The target is the mitochondrial J-type co-chaperone Jac1 of Schizosaccharomyces pombe.

Target sequence: FHSSSCQSEAKNFYKQFEGDISDPPPKGPFDIDLGALKSSYLRKMKTLHPDVAQGKDAALAQRDSAELSKAYNTLKAPLTRAEYILQLQGINPVSEDISNSDPEFLMEIMDVHENISASRDSPEKLLQLSQENQGRKVQEINEIRKAMESSNWDSALLYVNRLRYWNTIDKILHDL

Starting nanobody, numbered sequentially along the chain: EVQLVESGGGLVQPGGSLTLSCAASGSIFSINALAWYRQAPGKKRELVAGITSGGSTVYMDSVKGRFTISRDNAKNSVYLQMNSLRAEDTAVYYCAAYPWLSRYGYDYWGQGTLVTVSS

A model of the two together, with the target as the first chain:
Amino acid sequence: FHSSSCQSEAKNFYKQFEGDISDPPPKGPFDIDLGALKSSYLRKMKTLHPDVAQGKDAALAQRDSAELSKAYNTLKAPLTRAEYILQLQGINPVSEDISNSDPEFLMEIMDVHENISASRDSPEKLLQLSQENQGRKVQEINEIRKAMESSNWDSALLYVNRLRYWNTIDKILHDL
Amino acid sequence: EVQLVESGGGLVQPGGSLTLSCAASGSIFSINALAWYRQAPGKKRELVAGITSGGSTVYMDSVKGRFTISRDNAKNSVYLQMNSLRAEDTAVYYCAAYPWLSRYGYDYWGQGTLVTVSS
Repeated sequence: FHSSSCQSEAKNFYKQFEGDISDPPPKGPFDIDLGALKSSYLRKMKTLHPDVAQGKDAALAQRDSAELSKAYNTLKAPLTRAEYILQLQGINPVSEDISNSDPEFLMEIMDVHENISASRDSPEKLLQLSQENQGRKVQEINEIRKAMESSNWDSALLYVNRLRYWNTIDKILHDL
Repeated sequence: EVQLVESGGGLVQPGGSLTLSCAASGSIFSINALAWYRQAPGKKRELVAGITSGGSTVYMDSVKGRFTISRDNAKNSVYLQMNSLRAEDTAVYYCAAYPWLSRYGYDYWGQGTLVTVSS
């Protein structure tokens, strides 16, 4: 992805599900009814399946189904949804202005990594660390929601970058 | 319960040095990150330096090269060596454990020790 506002007018992932989910922030909520999103996705995929496409339109149906799948997978998860919303606002969600400006966050990250390393041989401690990390993710998602619904894009970017770190911690804990 | 008790504050001239100490007691001390914060009159409390249980450190930009945080896990203590003190370092200094858990009510703070940098 390159940051570009032109993409929001021609191919908006929310438009793929128009009528089934709300508009993105700031017009609508950050949260999406995941059941409604999944139901909309499955219904629309049925009409795009090559077996139901007639004539020469099978190749177009496959392209459209790939685009729909990308939209669904992007919107179903809070991090990728938030990154996409930032892109709609013309903001690069993977900017490098993150951790050097927040020494408290850096200290917390270092402490978490040290605790994981110290607990490698304890499944009970690793489970506890994973549960604590889920709490961190919930807190960052709450801050993202507040920031986006109030059009505070600088705060939204800050909390998206924090959530990305905690998602990386989740992957480390899962791969142990 | 956890108690954090700061000491070592006082009046010092510009360019001088002080060492702050924080003694911790309680069942959770030796496993956790510790930090020094300060609050100047009319300002918000700010992080000065932090140290993880494994010894990794963080400093605010204005104190890098002048302040050194260290810990002695055997004594359950953390120290802040403050050199080349300036008037803007005047503040009440607080020792804290788990400052990022304040949203959950699990952070611990000392009562503070006053540092005054003045001629």

All structures and outcomes described here are computational predictions, not experimental measurements.

Round 1 tests Gly105Tyr in the binder's CDR3, where the glycine has no steady target contact. Computed binding goes down, and the starting design remains the running best. The mutant cannot be placed reliably, so the cause is unclear.

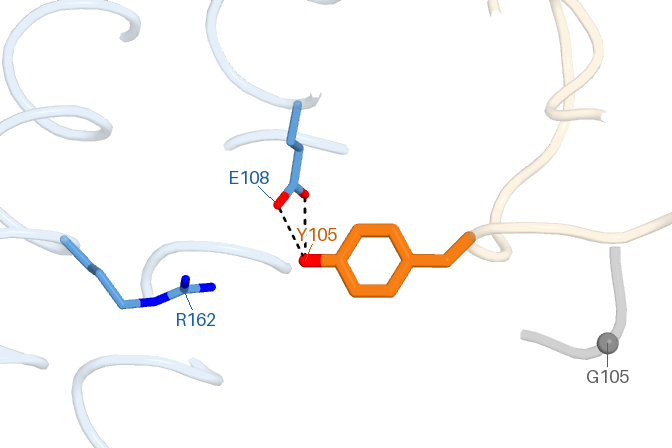
Gly105Tyr near target Glu108 and Arg162, with the old residue gray, the new one orange and the target blue. Dashes in these pictures mark polar contacts in a single prediction; a bond that most other predictions lack is treated as absent in the text.

Round 2 makes Arg103Ser+Tyr104Arg+Gly105Thr in CDR3. Arg103 lies near the like-charged target Arg162, and Tyr104 rests against target Gln139. The set is predicted to be neutral and is dropped. In a shifted pose, Arg104 forms a salt bridge with target Glu108 but also approaches Arg162, so the repulsion may simply have moved.

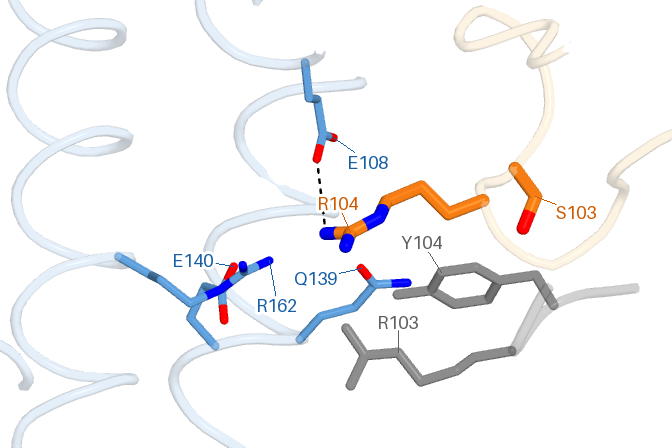
Arg103Ser+Tyr104Arg with target Glu108, Gln139 and Arg162.

In round 3, Arg103Tyr+Gly105Tyr replaces the same arginine and the noncontacting glycine. Predicted affinity is far lower. No dependable pose emerges to explain the loss.

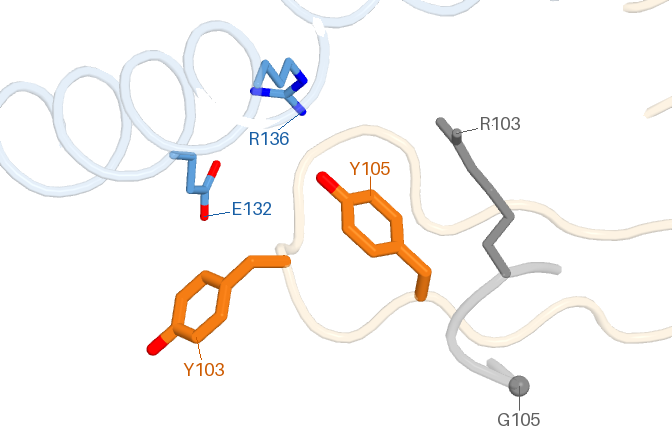
Arg103Tyr+Gly105Tyr near target Glu132 and Arg136.

Round 4 combines Ile31Glu+Ser102Lys+Arg103Tyr+Tyr108Val across CDR1 and CDR3. Apart from Arg103 near target Arg162, the old residues have no steady partners. The predicted effect is positive, and this becomes the running best. Lys102 forms a salt bridge with target Glu108, though it also nears Arg162. Tyr103 hydrogen-bonds to that glutamate and packs against target Arg136 and Gln139, while binder Trp100 loses its packing. A neutral ring plausibly suits these arginine-rich surroundings, but no single mutation can be credited.

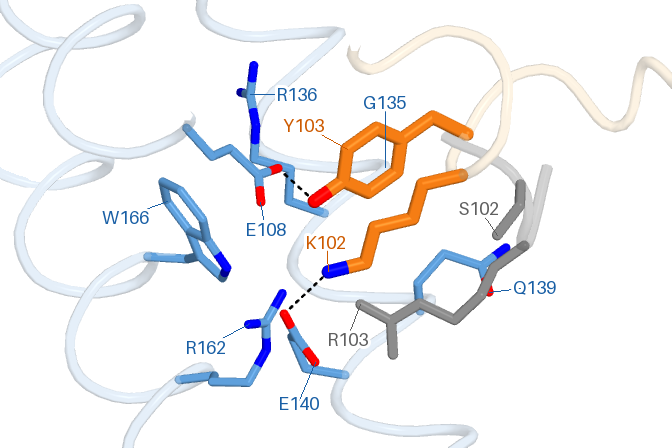
Ser102Lys+Arg103Tyr with target Glu108, Arg136, Gln139 and Arg162.

Round 5 introduces Ile28Thr+Ala33Tyr in CDR1. Ile28 makes no lasting contact, whereas Ala33 sits against target Asp111. Computed binding goes down sharply. The pose is uncertain, and crowding at position 33 in this background is only a conjecture.

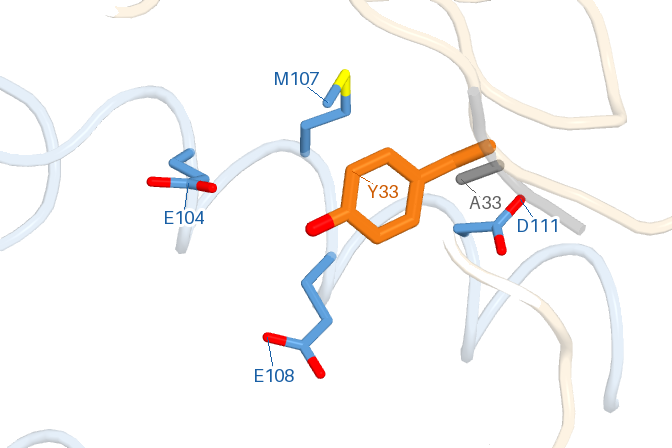
Ala33Tyr with target Glu104, Met107, Glu108 and Asp111.

Round 6 applies Asn32Tyr+Ala97Thr+Tyr106Met to CDR1 and CDR3 residues that lack steady contacts. Predicted affinity is about the same, and the running best stands. The new side chains also find no partner. Binder Tyr98 gains a hydrogen bond to target Arg136 while binder Lys102 loses its salt bridge, changes that may offset each other.

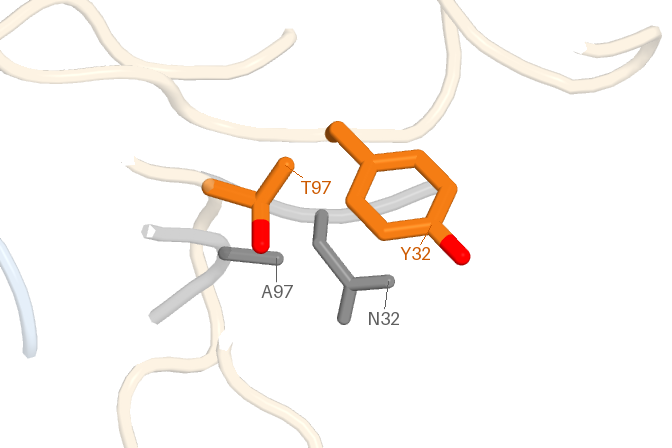
Asn32Tyr+Ala97Thr, with no target residue close enough to draw.

Round 7 tests Ser27Phe+Asn32Arg+Tyr98Arg+Gly105Tyr. Of these, only Tyr98 in CDR3 engages the target, lying against Glu104, Met107 and Glu108 and hydrogen-bonding to the last. The combination is predicted to be beneficial and is carried forward. Arg98 merely grazes the two glutamates, and the other new residues make no steady contact. However, binder Leu101 now reaches target Leu129, and binder Lys102 switches its salt bridge to target Glu132. Added positive charge may suit this acidic surface. Tyr105, unfavorable alone in round 1, appears tolerable here.

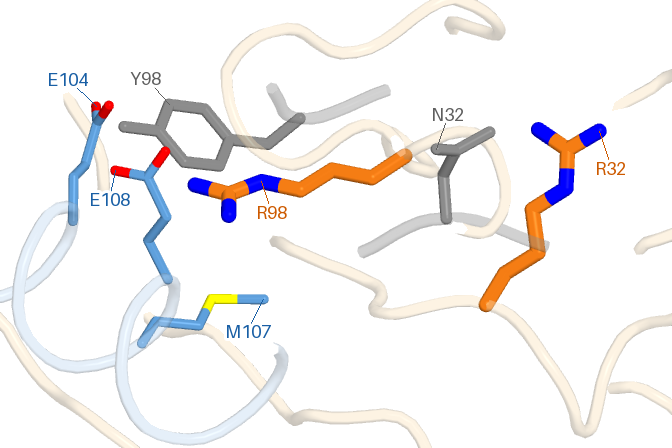
Asn32Arg+Tyr98Arg with target Glu104, Met107 and Glu108.

Round 8 makes Glu31Ser+Ala33Tyr+Ala97Thr. Ala33 now only brushes target Met107 and Asp111, and the other two have no steady partner. The predicted effect is negative. Tyr33 packs against target Met107, Glu108 and Asp111, and Ser31 makes a backbone hydrogen bond to target Asn115. But the pose shifts, and binder Leu47, Ser56 and Val58 lose contact with target Glu104, Met110 and Pro103, respectively, which may outweigh the gains.

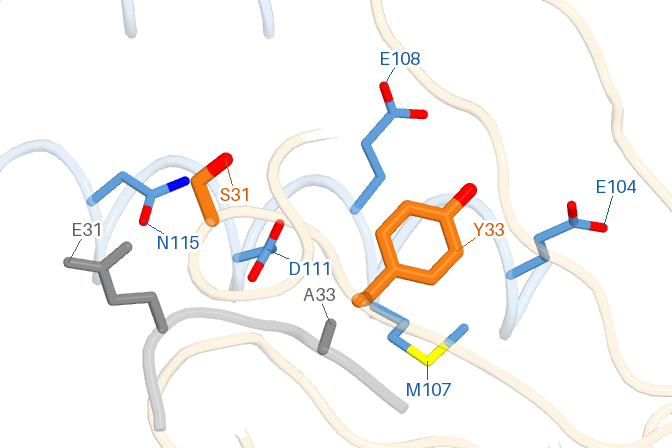
Glu31Ser+Ala33Tyr with target Met107, Glu108, Asp111 and Asn115.

In round 9, Ala33Trp alone replaces that lightly touching alanine. Predicted affinity is lower. The indole lies against target Met107 and Asp111, but the binder moves and gives up the same contacts at Leu47, Ser56 and Val58. In this background, a large ring seems to fit only at the expense of framework and CDR2 packing.

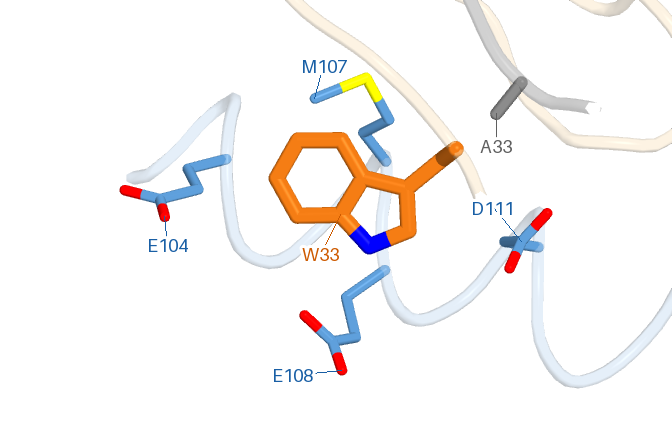
Ala33Trp with target Glu104, Met107, Glu108 and Asp111.

Round 10 tries Ala33Trp+Ala97Thr, also changing the noncontacting alanine at the base of CDR3. Computed binding goes down slightly from the running best. Trp33 packs as before, and binder Ser56 and Val58 again lose contacts, though binder Ala35 gains one with target Met107. Thr97 has no steady partner, so it appears to soften the tryptophan's cost indirectly.

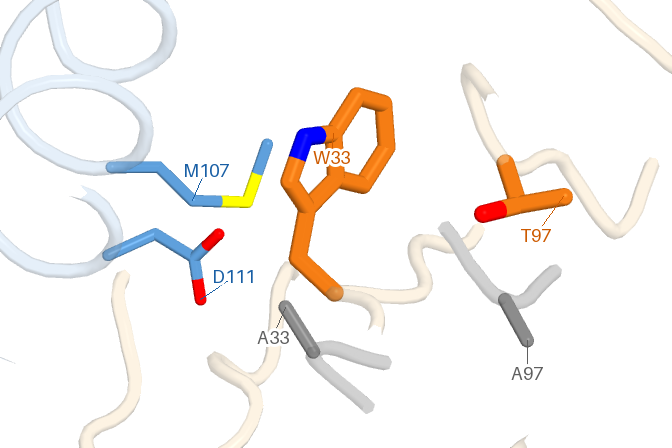
Ala33Trp+Ala97Thr with target Met107 and Asp111.

Round 11 places Glu31Ser+Arg32Trp at CDR1 positions without lasting target contacts. The pair is predicted to be deleterious. Neither new residue engages the target, and binder Ser56, Val58 and Leu101 lose existing packing despite gains elsewhere. The charged pair may have helped to orient the loops.

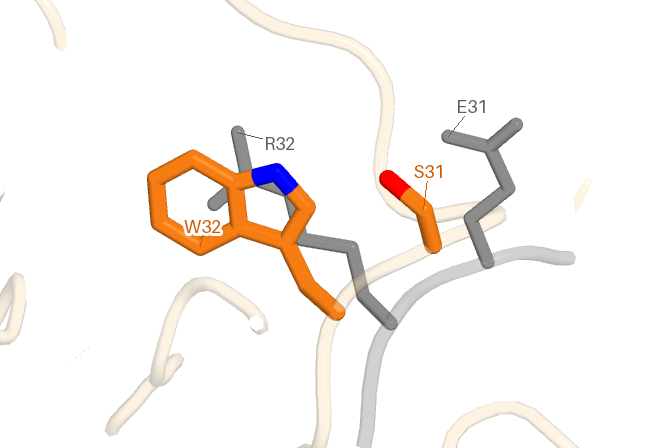
Glu31Ser+Arg32Trp, with no target residue within drawing range.

Round 12 combines Arg32Tyr+Ala33Trp+Ala97Thr, where only Ala33 touches the target, lightly, at Met107 and Asp111. Predicted affinity is slightly lower. Trp33 packs against both, while Tyr32 only skims target Gln128 and Glu132. In the shifted pose, binder Arg98 gains a salt bridge to target Glu108, but binder Lys102 loses its own and some packing disappears, perhaps a marginally poor trade.

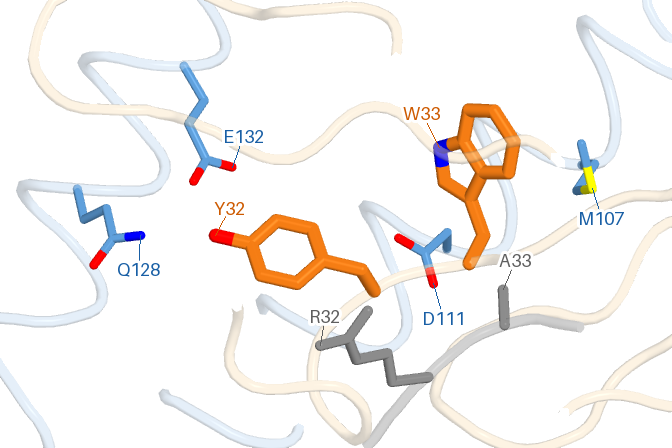
Arg32Tyr+Ala33Trp with target Met107, Asp111, Gln128 and Glu132.

Round 13 makes Ala33Trp+Ala97Thr+Pro99Ile+Leu101Thr+Tyr106Met. Leu101 rests against target Asn115 and Leu129, Ala33 and Tyr106 graze target Met107, and Ala97 and Pro99 have no steady contact. Computed binding goes up, giving a new running best. The pose shifts, and Trp33 adds a hydrogen bond to target Glu108 to its usual packing. Binder Glu31 and Arg32 form salt bridges with target Lys125 and Glu132, respectively. The mutations at 99, 101 and 106 are all that separates this design from round 10. None of these new residues holds the target, so together they may reshape CDR3 to accommodate the tryptophan.

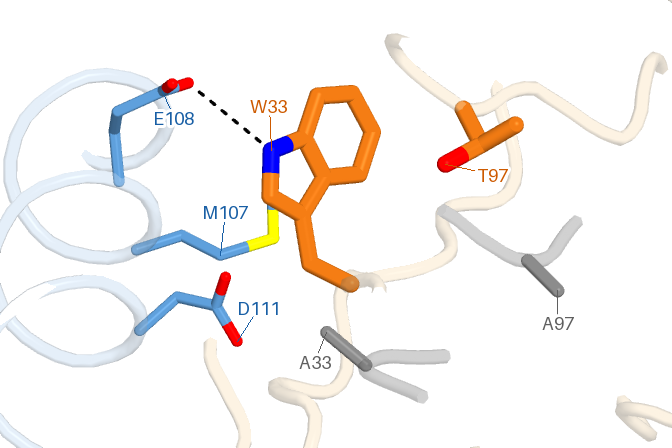
Ala33Trp+Ala97Thr with target Met107, Glu108 and Asp111.

Round 14 tests Ile28Thr+Glu31Arg+Thr101Ser. Among the old residues, only Glu31 has a steady partner, target Lys125. The predicted effect is negative. Arg31 pairs with target Glu132 in a shifted pose, and binder Arg32 loses that same bridge. The charge reversal may leave neighboring arginines competing for one glutamate, although its effect is not isolated.

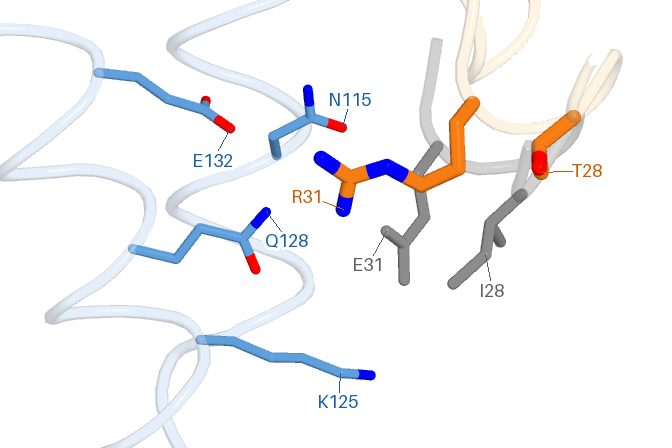
Ile28Thr+Glu31Arg with target Asn115, Lys125, Gln128 and Glu132.

In round 15, Ser53Lys replaces a CDR2 serine that hydrogen-bonds to target Asp111 and Asn115. Computed binding goes down. Lys53 keeps only the bond to Asn115, and the CDR1 salt bridges are lost. Despite its complementary charge, lysine is probably too long to reproduce the close fit of serine to the aspartate.

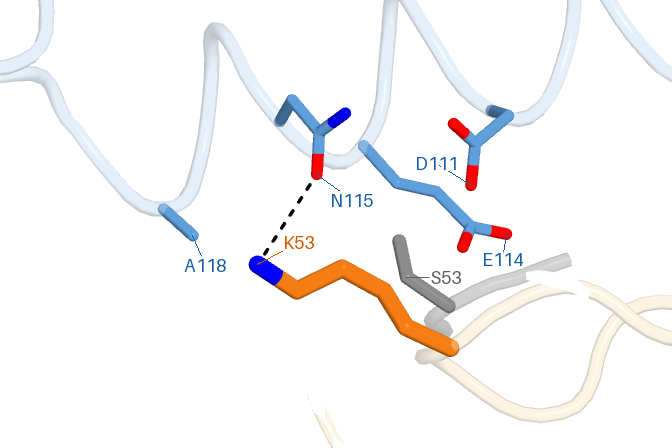
Ser53Lys with target Asp111, Glu114 and Asn115.

Round 16 examines Ile28Thr alone, at a CDR1 position without steady contact. It is predicted to be neutral and is not kept. Thr28 likewise finds no partner, though some contacts lapse elsewhere. This suggests that the accompanying mutations caused the losses in round 14 and, less certainly, round 5.

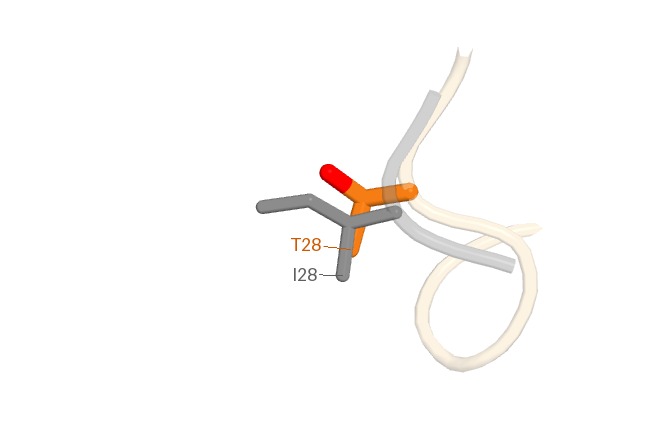
Ile28Thr, with no target residue near enough to show.

Round 17 makes Tyr104Thr in CDR3, where the tyrosine no longer has a lasting target contact. Predicted affinity is higher, and the mutation is kept. Thr104 has no partner either, but binder Lys102 gains a backbone-to-backbone hydrogen bond with target Glu132, while binder Trp100 leaves target Gly135. The smaller residue may let the loop settle more favorably.

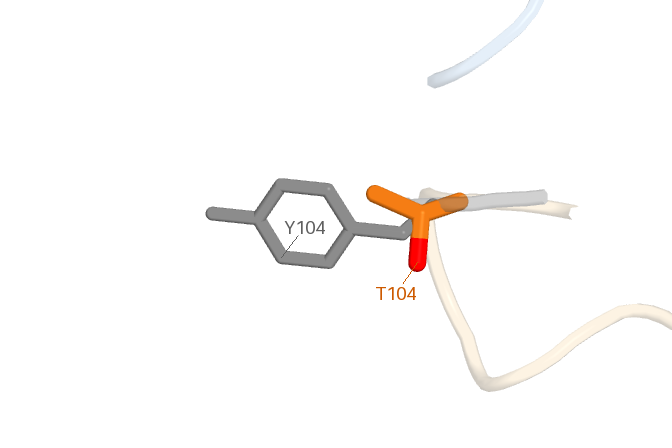
Tyr104Thr, with no target residue close enough to draw.

The round 17 design is the best overall, with a confidently modelled interface and far higher predicted affinity than the start: EVQLVESGGGLVQPGGSLTLSCAASGFIFSERWLAWYRQAPGKKRELVAGITSGGSTVYMDSVKGRFTISRDNAKNSVYLQMNSLRAEDTAVYYCATRIWTKYTYMDVWGQGTLVTVSS

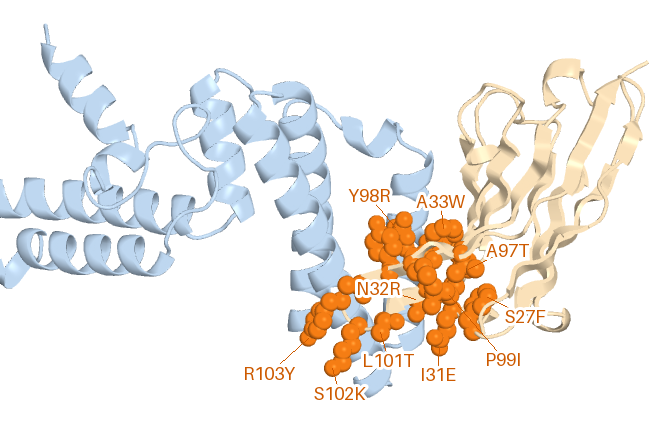
The final complex, with the target pale blue, the binder pale orange and side chains that differ from the start as orange spheres.

The predictions favor a binder that covers the target's acidic helix from Pro103 to Asn115. On the binder, nonpolar Ala35, Leu47 and Val58 cover the patch around target Pro103 and Met107, and Tyr37 and Trp33 combine packing with hydrogen bonds to target Glu104 and Glu108, respectively. Small CDR2 residues (Thr52, Ser53, Gly54 and Ser56) supply hydrogen bonds to target Asp111 and Glu114. An acidic residue at binder position 31 and a basic one at 32 match target Lys125 and Glu132, while binder Trp100, Lys102 and Tyr103 lay large side chains along the target from Gln131 to Arg136.

The predictions disfavor lysine at binder position 53, combinations that remove Glu31, and a large ring at 33 without accompanying CDR3 changes. They also favor threonine over tyrosine at binder position 104, so residues without direct target contacts deserve attention too.